# Side-chain replacements in an antibody Fv against a STAS/SEC14 domain-containing protein

The binder covers a surface of hydrophobic strand residues and glycine-rich loops bearing a few charged side chains. The target is a STAS/SEC14 domain-containing protein from Alphaproteobacteria, and the binder is an antibody Fv.

Target sequence: MSLHFQPIHLSDTERQILFVDGGVVAVLVRLSDAHGDEAGRWSLEAGFGRVGDPNPPTFESLDEAQAWIKGQIG

Starting design: VH: QVQLQQWGAGLLKPSETLSLTCAVYGGSFSGHVYSWIRQPPGKGLEWIGEITDKGYAKYNPSLKSRVTMSVDTSKNQFSLKVSSVTAADTAVYFCARLTDDNNIPDVWGKGTTVTVSS VL: QSVLTQPPSASGTPGQRVSISCSGSSSNIEAFNVWWYQQLPGTAPKLLIFGNDERPSGVPDRFSGSKSGTSASLAISGLRSEDEADYYCAAYDIIQIMVVFGTGTKVTVL

Co-folded model of the target and the binder:
């Protein structure tokens, strides 16, 4: 299993696409200051394929997000 | 070699609920993600949604209020329901299985023609 | 609804090269990989290209894909009569959070 993050430059919002073995599995967005205590954390904006949990956590880092996503894929 | 076989009622009246089922043969049902895609007569493809083998579904936002997908793992099947149909729901409906590596539809059913009468 | 825009038709004579454009936006083609389907009349789509430019096993190397910016292209070199079909591009769109397809291109072999 090969994991690779690639940034998206779509707006002022910081986003990362996670690829696993060349296929997209998730888009993560960094939460803005409007999110209070969660500002600067990563949220799962979109999950693909086996990444389908409707209530994902937020993550302190991309490494934490990656570990959680690996668990969803199995 | 994995194959998908699909069935369901092909002729509906307006306001009825469309119900289609797709069965997986020649391979494992578990560990895969499944999708429904439709194609109105003479027109292009429209993604309806996808569902994991664990029952987690995602839907086209324009259809989400009327669409439900489900899985029945004991039968190696997944299903689509579209409520409150109109003539705009007339299409060929395809079931598909996503690739493991890229999460894109690769194995397709042969399609089911659904006509909503006026 | 966002869709990817393709020319409605393209044509060529046997042996020629035909290219099909697929125009999208920063929320789809620019950000994500593009894939392509071939749909012969009366049949389900068949995966032709994935990962922008990769061919599944069994797809001839005369089919090739590319992507630049917000646009993608499918090229068919050495056009043959069996290539007469509809062709659709596809990509994920982050704004709609769904798969979007191209409008489709009918390829005619003259």
């Amino acid at each position: 299993m090969s994991l690779h993050f690639q940034p998206i430059h779509l707006s002022d919002t910081e986003r990362q696409i996670l690829f696993v073995d060349g296929g997209v599995v998730a888009v993560l967005v960094r939460l803005s200051d409007a999110h209070g205590d969660e500002a600067g954390r990563w949220s799962l904006e979109a999950g693909f394929g086996r990444v389908g949990d409707p209530n994902p956590p937020t993550f302190e880092s991309l490494d934490e997000a990656q570990a959680w996503i690996k668990g969803q894929i199995g | 070699q994995v194959q998908l076989q699909q069935w369901g009622a092909g002729l509906l009246k307006p306001s009825e609920t469309l119900s289609l089922t797709c069965a997986v043969y020649g391979g494992s049902f578990s560990g895969h993600v499944y999708s429904w895609i439709r194609q109105p007569p003479g027109k292009g493809l429209e993604w309806i949604g996808e569902i994991t083998d664990k029952g987690y579904a995602k839907y086209n936002p324009s259809l989400k209020s009327r669409v439900t997908m489900s899985v029945d793992t004991s039968k190696n099947q997944f299903s689509l329901k579209v409520s409150s149909v109109t003539a705009a729901d007339t299409a060929v409906y395809f079931c598909a299985r996503l690739t493991d590596d890229n999460n894109i539809p690769d194995v397709w059913g042969k399609g089911t023609t659904v006509t909503v009468s006026s | 609804q966002s869709v990817l825009t393709q020319p409605p038709s393209a044509s060529g004579t046997p042996g020629q090269r035909v290219s099909i454009s697929c125009s999208g936006s920063s929320s789809n083609i620019e950000a994500f990989n593009v894939w392509w389907y071939q749909q012969l009349p009366g049949t389900a789509p068949k995966l032709l290209i994935f990962g922008n430019d990769e061919r599944p096993s069994g797809v001839p190397d005369r089919f090739s894909g590319s992507k630049s910016g917000t646009s993608a292209s499918l090229a068919i070199s050495g056009l043959r009569s069996e290539d007469e079909a509809d062709y659709y591009c596809a990509a994920y769109d982050i704004i709609q959070i769904m798969v979007v397809f191209g409008t489709g291109t009918k390829v005619t072999v003259l």

All structures and binding effects are computed estimates, presumably reasonable but not measured. Numbering is sequential along each chain. Each step modifies the incumbent, the best design so far.

## 1. Heavy-chain K58L, light-chain Y92N

Heavy-chain Lys58 hydrogen-bonds to the backbone of target Gly47, and light-chain Tyr92 rests against target Phe48. The predicted direction of binding is downward. The variant cannot be placed reliably, so neither replacement can be singled out, and both are dropped.

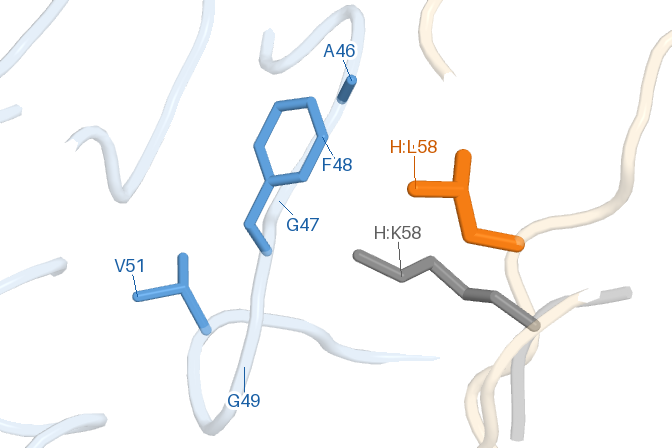
Heavy-chain K58L near target Gly47 and Phe48, with the old side chain gray, the new one orange and target residues blue. Here and below, any dashes link polar atoms that lie close in one sampled model; the text follows the consensus of the predictions, so the two can differ.

## 2. Light-chain Y92V and I94F

Light-chain Tyr92 contacts target Phe48, and light-chain Ile94 contacts target Val27. The likeliest reading is no real difference in predicted affinity, and the incumbent stays. Val92 still meets target Phe48, while Phe94 lies against target Ile8 and Leu10, perhaps trading one hydrophobic contact for an equivalent.

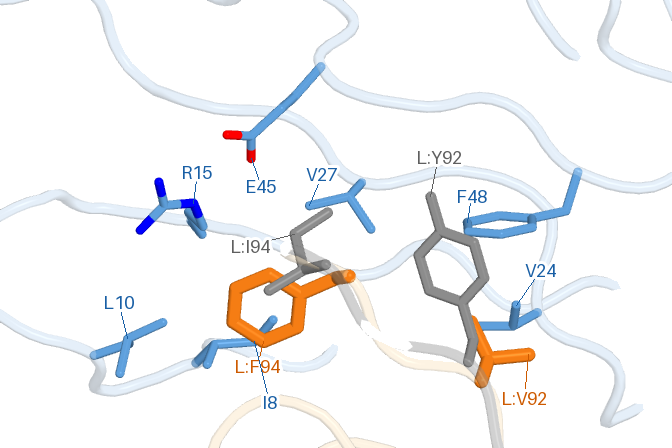
Light-chain Y92V and I94F with target Ile8, Leu10, Val27 and Phe48.

## 3. Heavy-chain V33S, light-chain S26L and S27M

Heavy-chain Val33 sits against target Gly49 and Arg50, while both light-chain serines graze target Leu10. According to the prediction, these replacements make the binder worse at holding the target, and they are discarded. No dependable pose emerges. Lost valine packing is one possible cause.

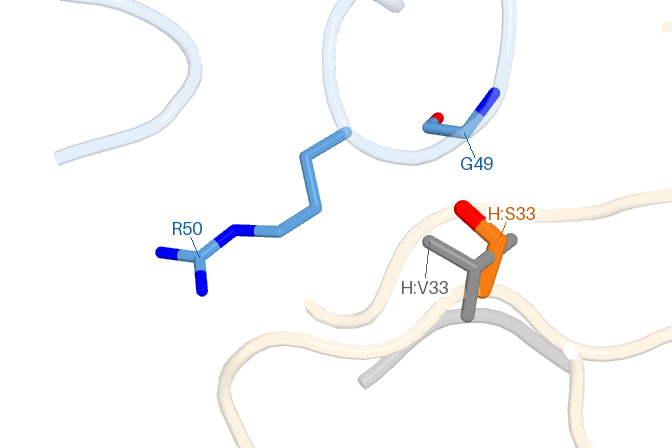
Heavy-chain V33S, overlaid on the earlier pose, beside target Gly49 and Arg50.

## 4. Heavy-chain N102S, light-chain I94Y

Heavy-chain Asn102 skims target Gly22 and Gly23, and light-chain Ile94 touches target Val27. With these replacements, affinity is expected to stay put, so the incumbent remains. Ser102 makes no consistent contact, and Tyr94 reaches target Ile8 and Ile17. Heavy-chain Asp101 no longer lies near the like-charged target Asp21, without evident net benefit.

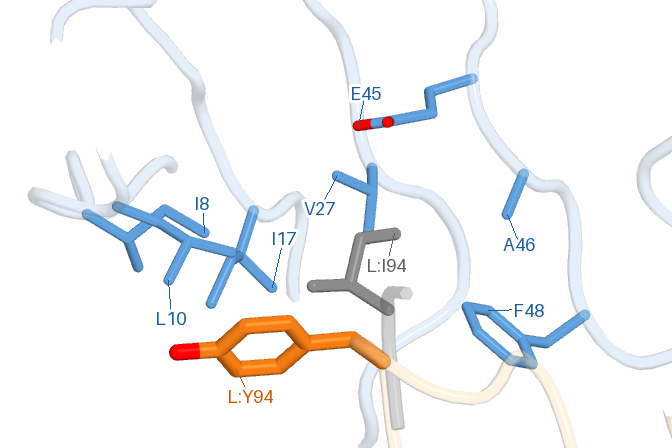
Light-chain I94Y among target Ile8, Ile17 and Val27.

## 5. Heavy-chain K58L and N102S

Heavy-chain Lys58 bonds to the target Gly47 backbone, while heavy-chain Asn102 brushes target Gly22 and Gly23. On evaluation, this variant is predicted to bind more weakly than the incumbent and is set aside. Its placement is uncertain, so contacts cannot explain the loss.

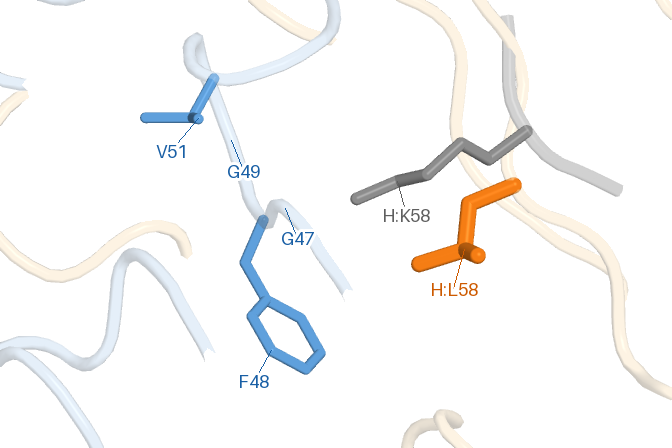
Heavy-chain K58L beside target Gly47, Phe48 and Gly49.

## 6. Heavy-chain V33L and Y56W

Heavy-chain Val33 contacts target Gly49 and Arg50, and heavy-chain Tyr56 covers target Gly52, Asp53 and Pro54. Predicted binding moves in neither direction, and the incumbent stands. Trp56 covers the same stretch, suggesting that either aromatic ring serves. Leu33 keeps only target Gly49. Heavy-chain Glu50 loses its hydrogen bond to that glycine, possibly offset by heavy-chain Asp101 parting from target Asp21.

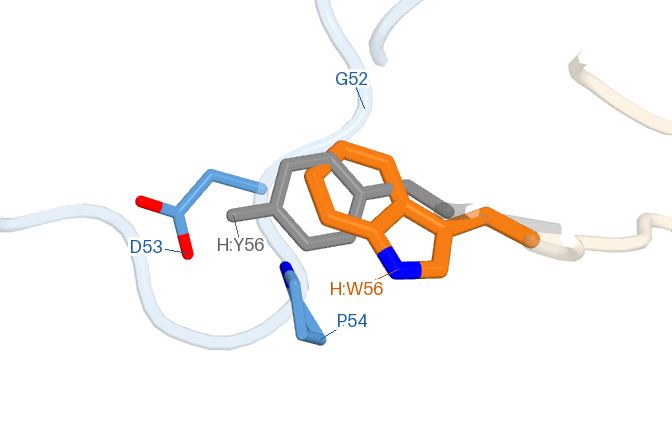
Heavy-chain Y56W with target Gly52, Asp53 and Pro54.

## 7. Heavy-chain D101H and N103W

In the binder's CDR-H3, Asp101 lies near target Asp21 and Asn103 touches target Gly49. The computed result suggests no real difference in affinity, and neither replacement is kept. His101 meets target Asp21 without a like charge, and Trp103 spans target Val25, Gly49 and Ile73. These seemingly favorable contacts do not explain the flat result.

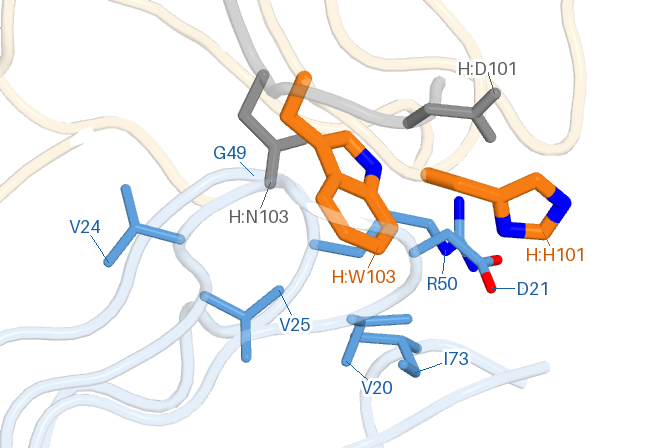
Heavy-chain D101H and N103W with target Asp21, Val25, Gly49 and Ile73.

## 8. Heavy-chain K58L, light-chain I94Y

Heavy-chain Lys58 hydrogen-bonds to target Gly47, and light-chain Ile94 leans on target Val27. According to the prediction, the pair makes the binder better at holding the target, and this variant becomes the incumbent.

The pose shifts: Leu58 packs against target Ala46 and Phe48, and Tyr94 against target Ile8 and Ile17. Heavy-chain Tyr56 leaves target Pro54 and takes over the Gly47 backbone bond, while heavy-chain Asp101 separates from target Asp21. Neither replacement helps when paired with heavy-chain N102S, so the gain may depend on their combination.

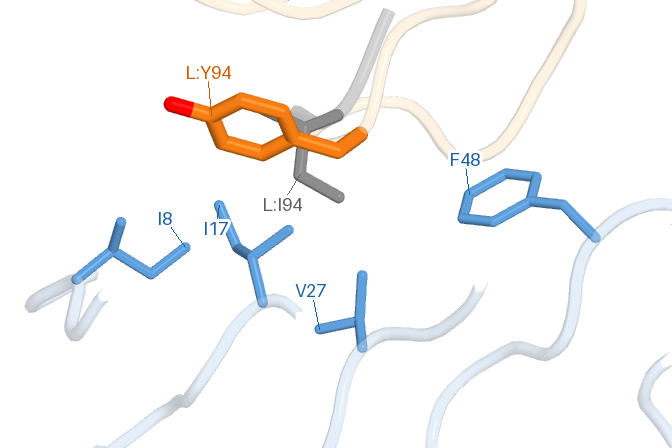
Light-chain I94Y near target Ile8, Ile17 and Val27, with the old binder overlaid on the new pose.

## 9. Heavy-chain K54E and N103Q, light-chain D93F

Heavy-chain Lys54 grazes target Pro54 and Gln72, heavy-chain Asn103 contacts target Gly49, and light-chain Asp93 skims target Phe48. With these replacements, affinity is expected to fall sharply, and the incumbent stays. There is no reliable pose, though Glu54 might be repelled by target Asp53.

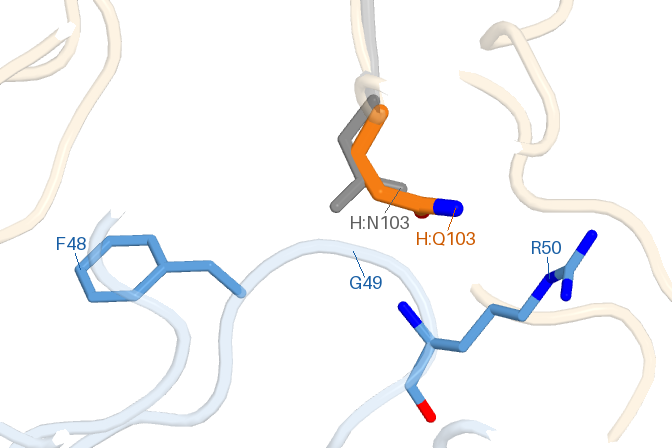
Heavy-chain N103Q, overlaid on the earlier pose, near target Phe48, Gly49 and Arg50.

## 10. Heavy-chain V33T and N103G

Both heavy-chain residues touch target Gly49, and Val33 also meets target Arg50. The variant is computed to bind far more weakly than the incumbent and is dropped. Its position is unresolved, but adding a hydroxyl and removing a side chain could both undermine packing on this loop.

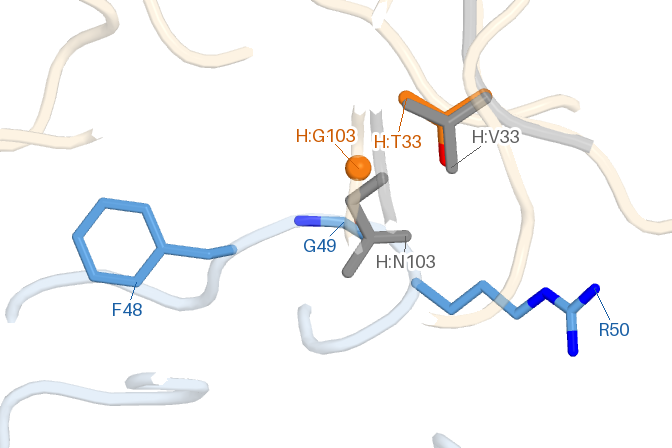
Heavy-chain V33T and N103G, overlaid on the earlier pose, with target Gly49 and Arg50.

## 11. Heavy-chain T52Y, light-chain A31L

Heavy-chain Thr52 rests on target Arg50, and light-chain Ala31 lightly contacts target Phe19 and Gly22 through Val24. Predicted binding moves steeply downward, leaving the incumbent in place. No trustworthy pose results, and either larger side chain could crowd the interface.

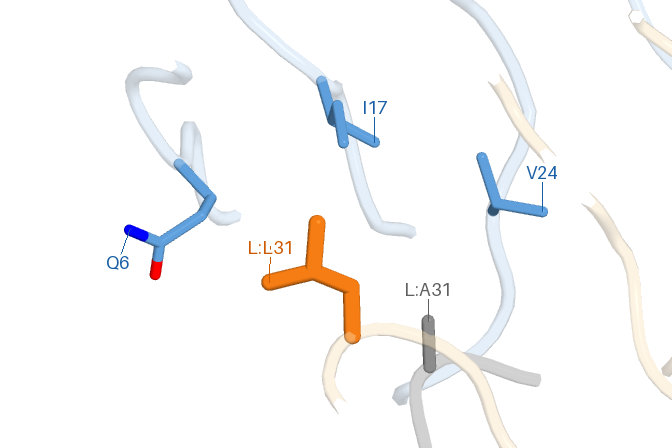
Light-chain A31L with target Gln6, Ile17 and Val24.

## 12. Heavy-chain T52V, light-chain A31I and Y94D

Heavy-chain Thr52 contacts target Arg50, light-chain Ala31 borders the target Phe19 patch, and light-chain Tyr94 covers target Ile8 and Ile17. The prediction reads as a large loss in affinity, and nothing is carried forward. The pose is uncertain. A carboxylate facing two isoleucines is plausibly costly, although its effect is not isolated.

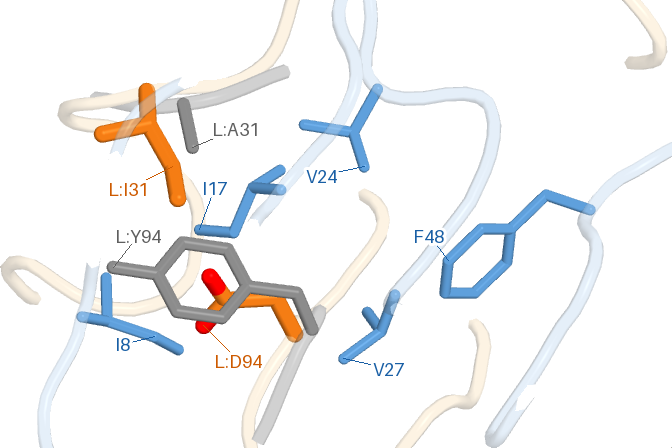
Light-chain Y94D and A31I, overlaid on the earlier pose, with target Ile8, Ile17 and Val24.

## 13. Heavy-chain T52N, light-chain Y92Q

Heavy-chain Thr52 lies against target Arg50, and light-chain Tyr92 against target Phe48. According to the prediction, the replacements make the binder better at holding the target, and both enter the incumbent.

Asn52 hydrogen-bonds to the target Gly52 backbone. Gln92 bonds to the target Val24 backbone while packing against Val24 and Phe48. Light-chain Phe32 gains target Phe19, and heavy-chain Asn103 loosens from target Gly49. The amides probably suit these exposed backbone groups, though their contributions cannot be separated.

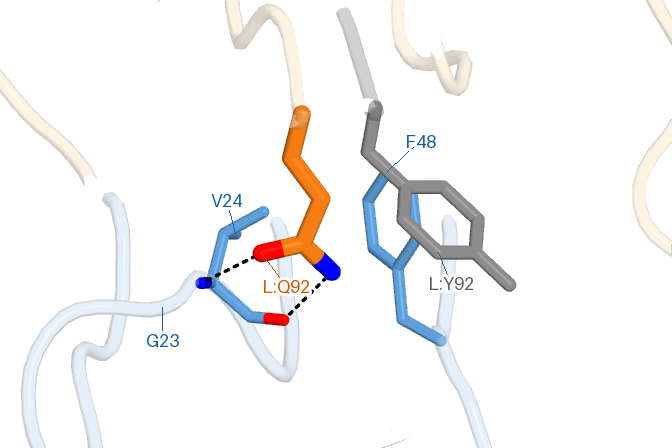
Light-chain Y92Q with target Gly23, Val24 and Phe48.

## 14. Heavy-chain K54R, light-chain F32L and Y94I

Heavy-chain Lys54 now hydrogen-bonds to target Gln72. Light-chain Phe32 covers target Phe19 and Gly22 through Val24, and light-chain Tyr94 contacts target Ile8 and Ile17. With these replacements, affinity is expected to increase, and the variant becomes the incumbent.

Arg54 bonds to the backbones of target Arg50 and Gly52 and forms a salt bridge with target Asp53, as its guanidinium can serve several partners. Leu32 retains target Phe19, Gly23 and Val24, and Ile94 meets target Ile17 and Phe19. Heavy-chain Glu50 and light-chain Ile97 gain target Phe48 and Val27, respectively. Both the polar network and the repacking may contribute.

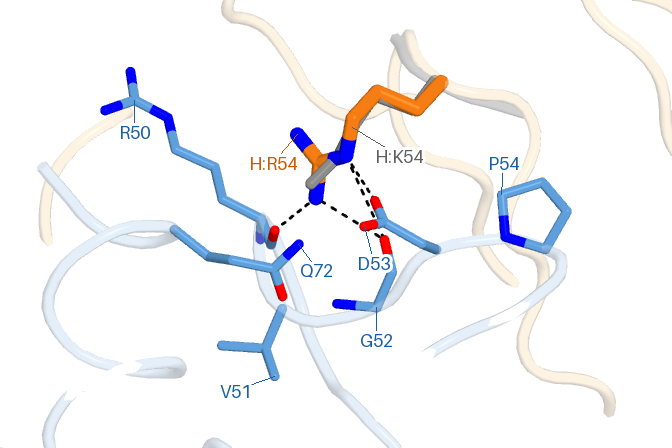
Heavy-chain K54R with target Arg50, Gly52, Asp53 and Gln72.

## 15. Heavy-chain N103D, light-chain L32M

Heavy-chain Asn103 grazes target Phe48 through Arg50, and light-chain Leu32 contacts target Phe19, Gly23 and Val24. On evaluation, the variant is predicted to bind far more weakly than the incumbent and is discarded. Met32 keeps the same partners and Asp103 touches target Gly49, but heavy-chain Arg54 loses its salt bridge and heavy-chain Glu50 leaves target Phe48. These losses, or partial burial of the new charge, may be responsible.

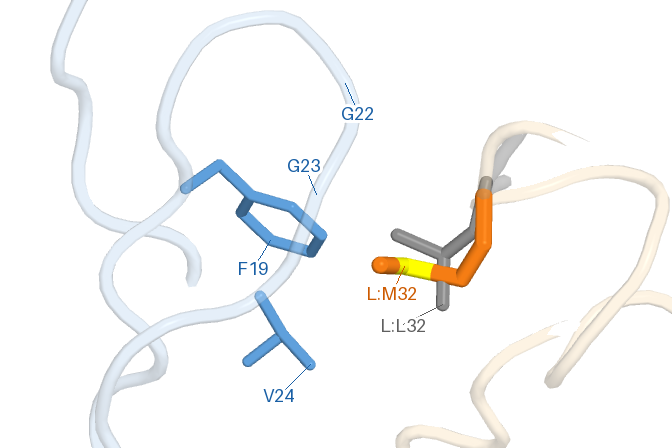
Light-chain L32M with target Phe19, Gly23 and Val24.

## The resulting design and the target's preferences

The best design comes from step 14 and is predicted to bind far better than the start. It carries heavy-chain T52N, K54R and K58L and light-chain F32L and Y92Q, with light-chain position 94 back at isoleucine.

Final design: VH: QVQLQQWGAGLLKPSETLSLTCAVYGGSFSGHVYSWIRQPPGKGLEWIGEINDRGYALYNPSLKSRVTMSVDTSKNQFSLKVSSVTAADTAVYFCARLTDDNNIPDVWGKGTTVTVSS VL: QSVLTQPPSASGTPGQRVSISCSGSSSNIEALNVWWYQQLPGTAPKLLIFGNDERPSGVPDRFSGSKSGTSASLAISGLRSEDEADYYCAAQDIIQIMVVFGTGTKVTVL

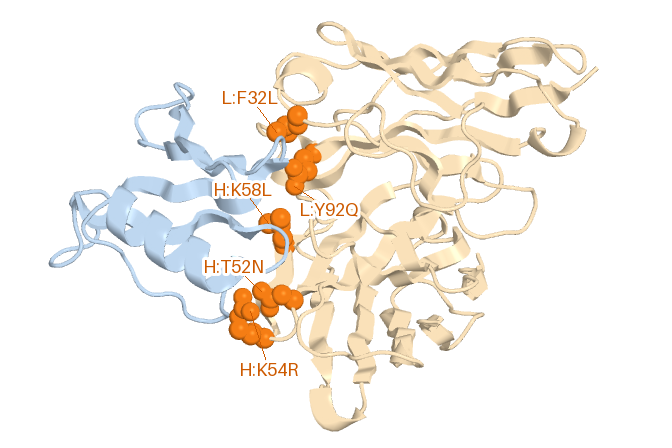
The final complex, with the target pale blue, the binder pale orange and side chains that differ from the start as orange spheres.

The predictions favor hydrogen bonds to the target backbone from Gly47 to Gly52, supplied by heavy-chain Gly31, Glu50, Asn52, Arg54 and Tyr56. Complementary charges accompany them: heavy-chain Arg54 pairs with target Asp53, and heavy-chain Asp100 with target Arg50. Over the target's hydrophobic residues, notably Ile17, Phe19, Val24 and Phe48, they favor aliphatic side chains at heavy-chain 58 and light-chain 32, 94 and 97, with light-chain Gln92 both packing and bonding to backbone.

Predicted losses accompany polar residues at heavy-chain 33, Tyr or Val at 52, Glu at 54, and Gln, Gly or Asp at 103. In the light chain, they accompany bulk at 31 and an acid at 94. Each occurs only alongside other replacements, so these are tentative choices to avoid.